# A minibinder against a Streptomyces Fic family toxin

This site poses a problem of mixed chemistry. Leucine, isoleucine and proline side chains lie among acidic and polar groups, across helices and a connecting loop, and a binder has to accommodate them all as it displaces water. The target is the toxin component of a Fic family toxin-antitoxin system from Streptomyces.

Target sequence: MELPQLLTVAETLPRDPQIDDLGILTAACDRAFAVALEREVYPTLRYKAAALLEQLARHDALEHSNLQFAWLAVCEFARLNGYRLDAEPKDARDLVVGIRAYEVDVRDAARAISSWWEPVG

Starting minibinder, 63 residues: GPRFRLSPAELKEIIERIMEAGRRGEIARISTPEPLTDFEKRHIRAWAESQGLRRHLRLEPPQ

The predicted pose of the binder on its target:
Amino acid sequence: MELPQLLTVAETLPRDPQIDDLGILTAACDRAFAVALEREVYPTLRYKAAALLEQLARHDALEHSNLQFAWLAVCEFARLNGYRLDAEPKDARDLVVGIRAYEVDVRDAARAISSWWEPVG
Amino acid sequence: GPRFRLSPAELKEIIERIMEAGRRGEIARISTPEPLTDFEKRHIRAWAESQGLRRHLRLEPPQ
Repeated sequence: MELPQLLTVAETLPRDPQIDDLGILTAACDRAFAVALEREVYPTLRYKAAALLEQLARHDALEHSNLQFAWLAVCEFARLNGYRLDAEPKDARDLVVGIRAYEVDVRDAARAISSWWEPVG
Repeated sequence: GPRFRLSPAELKEIIERIMEAGRRGEIARISTPEPLTDFEKRHIRAWAESQGLRRHLRLEPPQ
């Protein structure tokens, strides 16, 4: 997922939140595909999705609706890779809120995302 | 605090023009009807630098 795709997700949000910090959006894209010592830091798509979700849930890039934005961004990430997240809205909300509250870490988020991760088609 | 006055759609268009210029080995000369704020300029330049696209970006005053 690249910055223009993330901005497309932001365009879909009700009440048109302004962008407060482009650096948070840039960091979210860069972190998900980070490489250290010539190895991917997040080696699977589901782990990349969890890293993206954590970054956007814990850092407010937008004026408002940051938690909805974070979830929709991860849904779009899955879609771009041929998958969908089959999560009940309450469970998705609980995950994102838990991440923001530092009660759920990236490993726990990846496990939850993996349980909802379904191929399309 | 300071923020983007550009909408996500307007910013996306600018970002896409810079990315396309990078792919073509060209320079995106970005001019907007309303002047970009210093905040917006700093963030767009920082993004371009982080992507190795700084040399493909020139922010110009409104025409």

Every structure and binding outcome here is computed, with no measured affinity behind it. Each mutant is made from the best design so far and compared with it.

## The face of helix 1

If you make L11D in this binder, predicted binding goes down sharply. In helix 1, the leucine rests against target L7, whereas the aspartate mutant has no reliable bound arrangement. Burying a carboxylate beside a hydrocarbon side chain probably costs too much. Leucine stays.

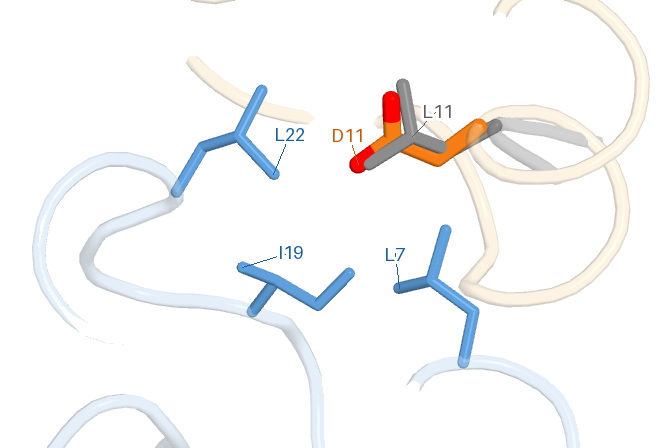
L11D is overlaid on the earlier design's pose near target L7, I19 and L22, with the old side chain gray, the new one orange and target residues blue. Dashes in these pictures mark polar contacts in a single prediction; only those that persist from model to model count as bonds in the text.

Should I15E be adopted, the target is expected to be held far more weakly. The isoleucine, one turn farther along helix 1, touches target L3 and P4. With glutamate the binder cannot be placed with confidence, plausibly because these nonpolar side chains offer a charge nothing in return for its lost water. Isoleucine stays.

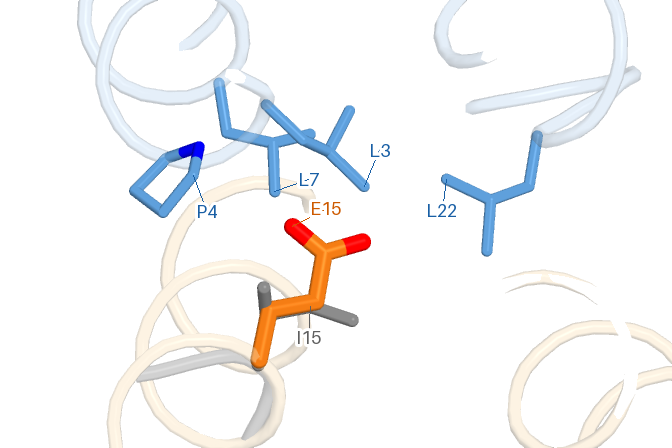
I15E is overlaid on the earlier design's pose near target L3, P4, L7 and L22.

## The two helices and the N-terminal loop

According to the prediction, the D38E mutant binds about as well as the best design so far. Neither acid makes a lasting target contact from this helix 2 position, which may explain the indifference, although binder R3 loses its packing against target D20. The substitution is not kept.

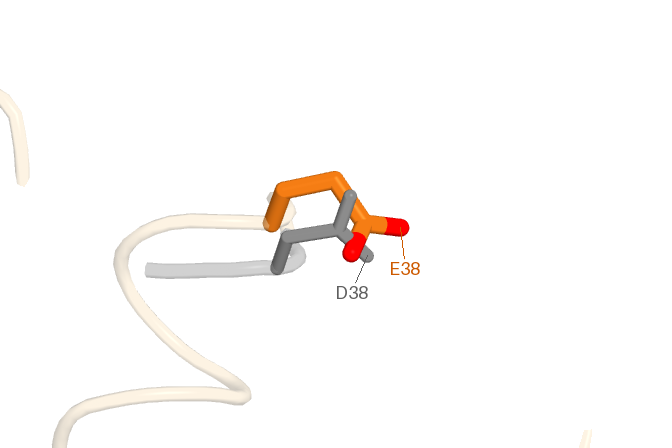
D38E is shown with no target residue close enough to draw.

What R3H produces is tighter predicted binding. The arginine, in the binder's N-terminal loop, lies against target Q18 and D20 and forms salt bridges with target D20 and E63. Histidine keeps the packing without the bridges, and binder W47 gains contact with target L22. Exposed salt bridges may repay little of the cost of ordering a long side chain, though the contacts do not settle this. R3H is carried forward.

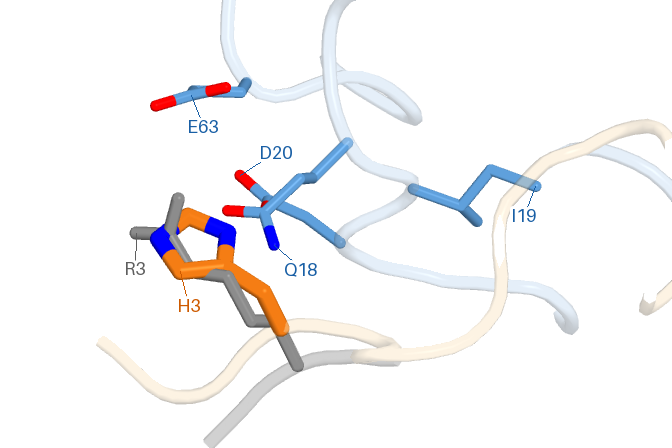
R3H is shown with target Q18, I19, D20 and E63.

If you make H43M, modelled binding drops a long way. This helix 2 histidine touches target D21, and methionine reaches target L22 as well. Elsewhere, however, binder H3 leaves target Q18, and the backbone hydrogen bond between binder F4 and target I19 disappears. The added nonpolar contact seems to come at the loop's expense. Histidine stays.

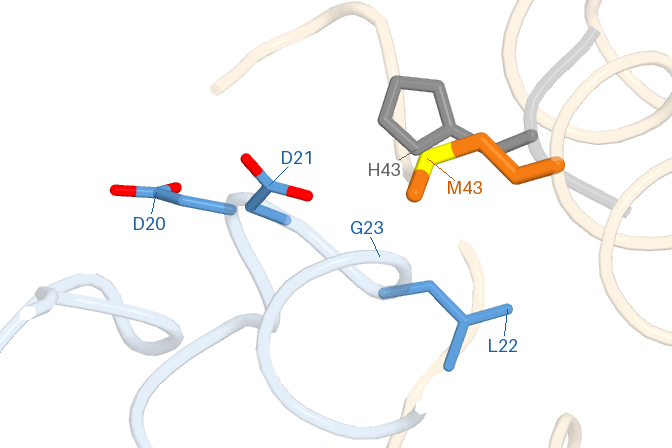
H43M is shown with target D20, D21, L22 and G23.

Should E49D be adopted, the target is predicted to be held about equally tightly. Neither side chain steadily engages the target from this part of helix 2, so shortening the acid probably matters little to the interface. Glutamate is retained.

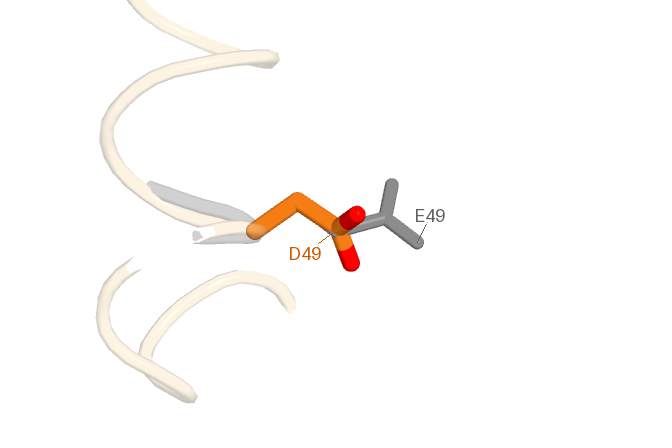
E49D is shown with no target residue near enough to include.

According to the prediction, the K12N mutant binds far worse than the best design so far. The helix 1 lysine lies along target P4 and L7 and hydrogen-bonds to target T8. Asparagine preserves these contacts and adds a hydrogen bond to the target P4 backbone, but the backbone of binder A9 loses its bond to target E11. Perhaps the shorter side chain reaches its partners only by shifting the helix. Lysine stays.

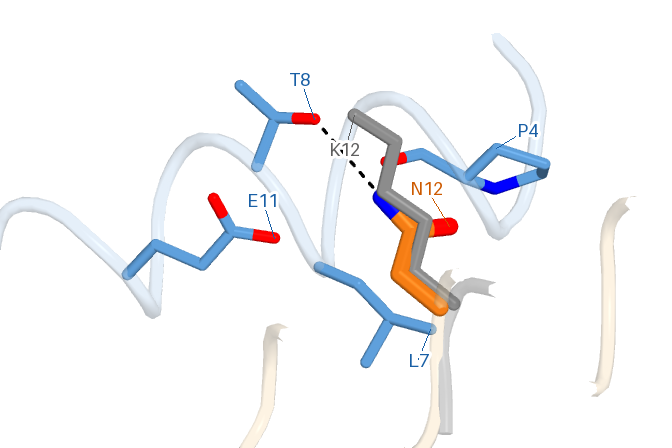
K12N is shown with target P4, L7, T8 and E11.

## Helix 2 and the loop edge

What W47Y produces is a stronger computed hold on the target. The helix 2 tryptophan contacts target L3, L22 and T26. Tyrosine keeps L3 and T26, while binder Q51 gains a hydrogen bond to target D30. The smaller ring may let the helix settle where that bond can form. W47Y is carried forward.

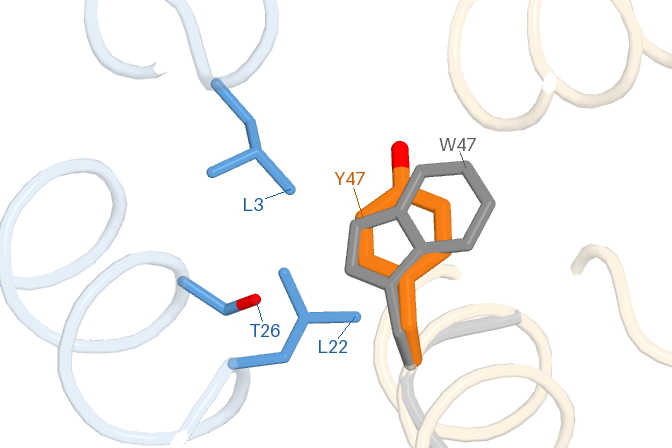
W47Y is shown with target L3, L22 and T26.

If you make H3R, restoring the original loop residue, predicted binding goes down. In the current design, histidine touches target Q18 and E63 and hydrogen-bonds to target D20. Arginine only grazes D20, and a new contact between binder L11 and target I19 apparently does not compensate. Both directions of this swap suggest that the compact ring suits the site better. Histidine stays.

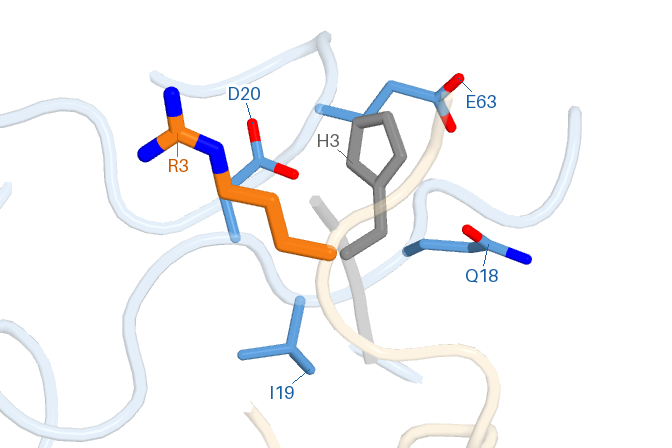
H3R is shown with target Q18, I19, D20 and E63.

Should H43Q be adopted, the target is expected to be held far more tightly. Where histidine meets target D21, glutamine reaches from helix 2 to lie against target L22 and hydrogen-bond to its backbone. Methionine also reaches L22 yet fares poorly, so the amide's hydrogen bond is the likely advantage. H43Q is carried forward.

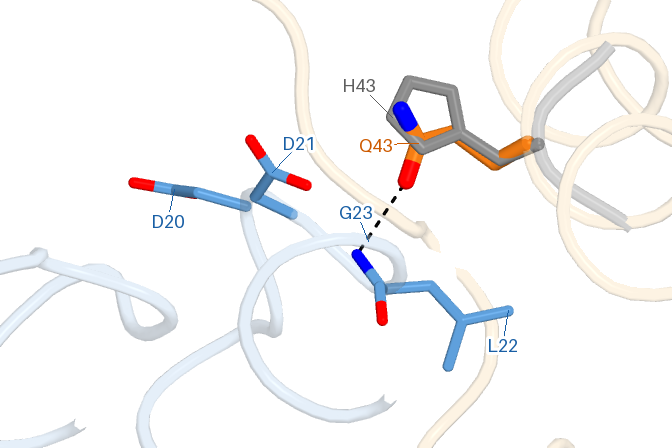
H43Q is shown with target D20, D21, L22 and G23.

## Around target I19, L22 and the neighboring helix

According to the prediction, the F4W mutant binds much worse than the best design so far. The loop phenylalanine nestles against target I19 and L22, its backbone hydrogen-bonded to that of I19. Tryptophan contacts target Q18 and I19 with rearranged hydrogen bonds, losing L22 and the backbone pairing. Binder H3 also leaves target Q18, and binder P8 leaves target A10 and I19. The larger ring seems to displace the loop, outweighing new contacts from binder K12 and M19 to target T8 and E2. Phenylalanine stays.

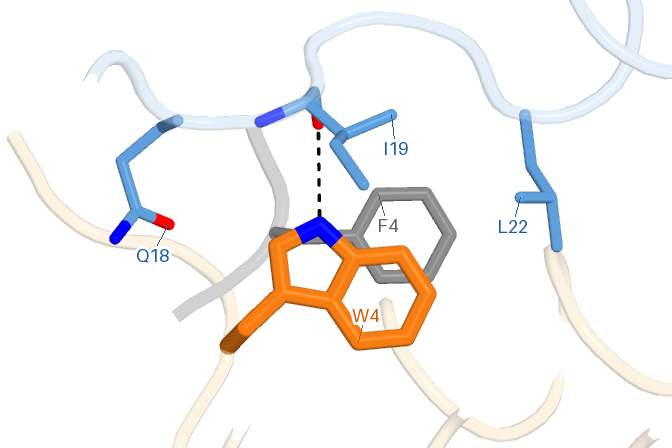
F4W is shown with target Q18, I19 and L22.

What P8F produces is far weaker predicted binding. The proline, near the start of helix 1, sits against target A10, E11 and I19, and phenylalanine additionally reaches target P17 and L62. Binder K12 gains a hydrogen bond to target T8, but binder A9 loses its hydrogen bond and packing with target E11, and binder Y47 loses a contact it had regained with target L22. The bulk may pry the helix away, or proline's rigidity may be missed. Proline stays.

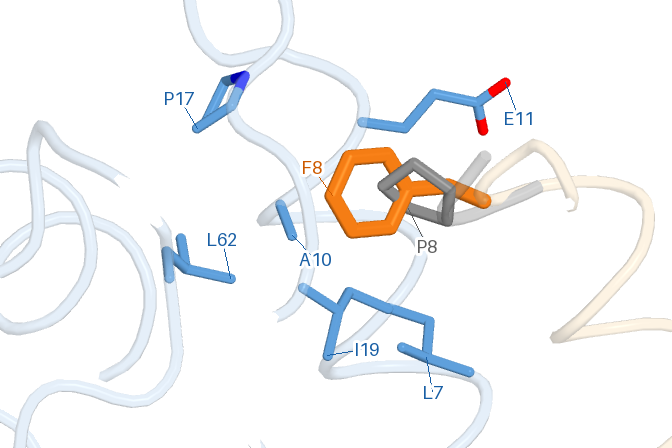
P8F is shown with target L7, A10, E11, P17, I19 and L62.

If you make F4L, computed binding goes down. Leucine preserves the loop's backbone pairing and packing with target I19 but falls short of target L22. Binder Y47 also loses L22, and binder A9 loses its bond to target E11, while binder L11 and K12 pick up target I19 and T8. Together with F4W, this suggests a space sized for phenylalanine, which stays.

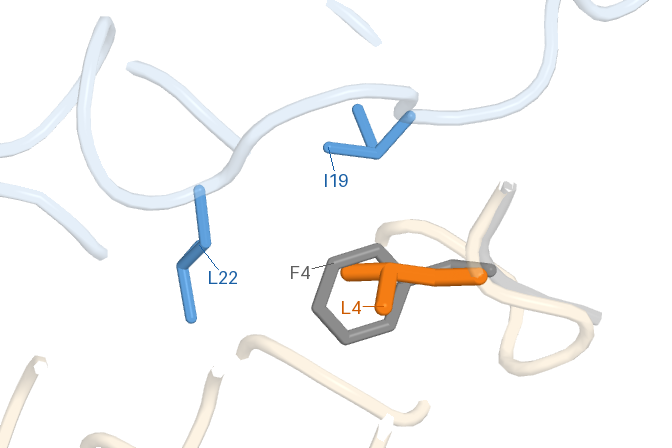
F4L is shown with target I19 and L22.

Should Y47I be adopted, the target is predicted to be held much more weakly. Tyrosine now spans target L3, L22 and T26 from helix 2, whereas isoleucine misses T26. The hydrogen bonds from binder Q51 to target D30 and binder A9 to target E11 vanish, though binder L11 and K12 again gain target I19 and T8. A short, branched side chain probably cannot replace the ring's reach. Tyrosine stays.

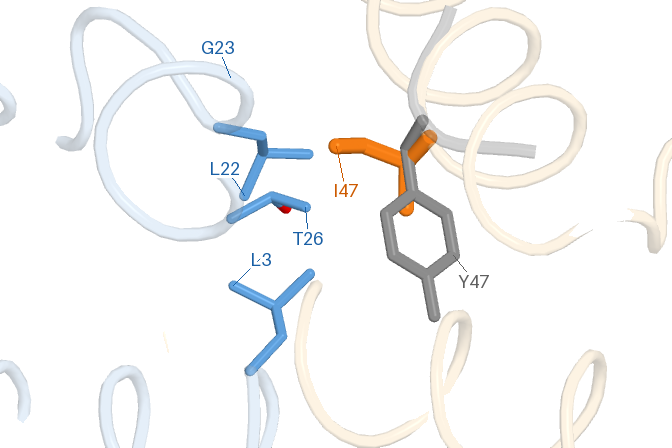
Y47I is shown with target L3, L22, G23 and T26.

According to the prediction, the L11R mutant binds far worse than the best design so far. The helix 1 leucine now touches both target L7 and L22, and arginine leaves no dependable model of the complex. Since aspartate does the same, this position appears to need a nonpolar side chain and to reject either charge. Leucine stays.

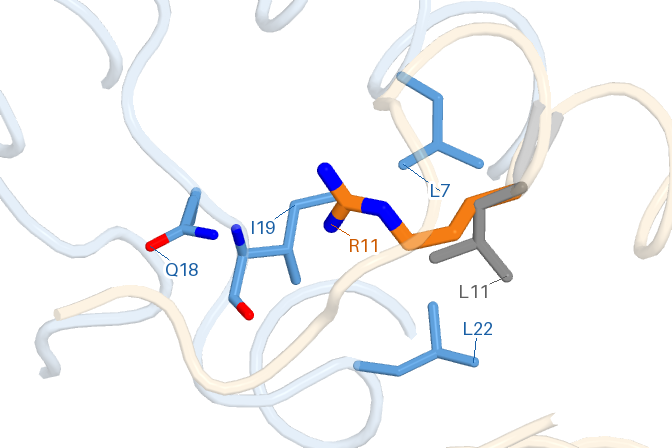
L11R is overlaid on the earlier design's pose near target L7, Q18, I19 and L22.

What I15L produces is much weaker modelled binding. Isoleucine meets target L3 and P4 from helix 1, while leucine trades P4 for target L22. Binder L11 loses target L22, binder Y47 loses target T26, and binder Q51 loses its bond to target D30, although binder P8 and K12 gain target L7 and T8. Nonpolar character alone seems insufficient here, as moving a branch point rearranges contacts on both helices. Isoleucine stays.

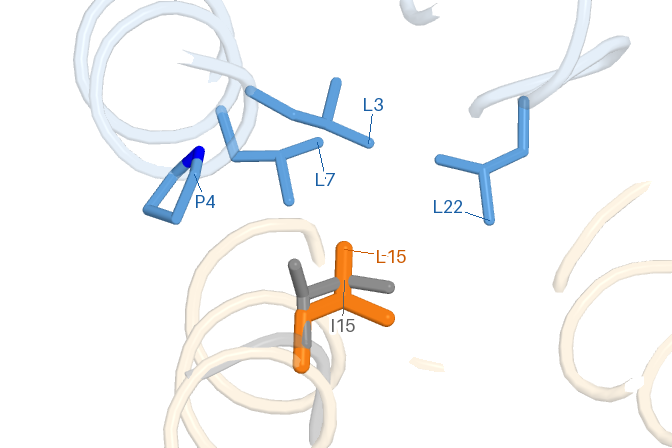
I15L is shown with target L3, P4, L7 and L22.

## The whole interface

The best design overall carries R3H, H43Q and W47Y. It is predicted to bind far better than the start, and its interface is modelled with confidence.

Final sequence: GPHFRLSPAELKEIIERIMEAGRRGEIARISTPEPLTDFEKRQIRAYAESQGLRRHLRLEPPQ

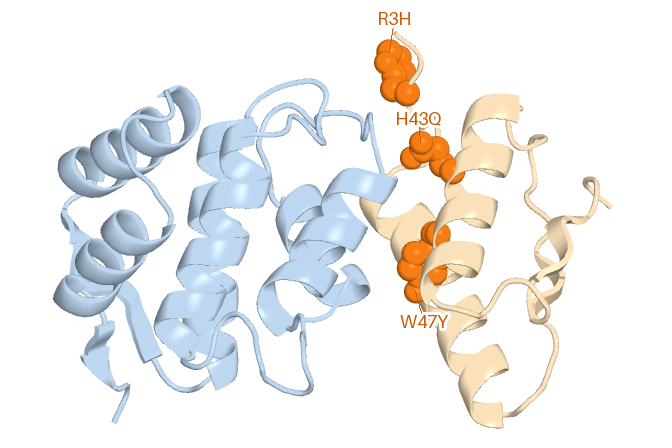
The whole final complex is shown with the target pale blue, the binder pale orange and the side chains that differ from the start as orange spheres.

The predictions favor a closely fitted nonpolar center over target L3, P4, L7, I19 and L22. On the binder, that means leucine at 11, isoleucine at 15 and phenylalanine at 4, whose backbone pairs with target I19. Proline at 8 and lysine at 12 appear to help keep binder A9 bonded to target E11. Binder E16 and M19 also touch target P4 but remain untested.

Around that center, the predictions favor a compact histidine at binder position 3, a glutamine at 43 that bonds to the target L22 backbone, and a tyrosine at 47, accompanied by the bond from binder Q51 to target D30. Exchanging acids at binder positions 38 and 49 offers little. The predictions argue against charge at 11 or 15, altered branching at 15, a larger or smaller side chain at 4, bulk at 8, asparagine at 12, methionine at 43 and loss of the ring at 47. Even a substitution that adds local contacts can lower predicted affinity when packing or backbone hydrogen bonds are lost elsewhere.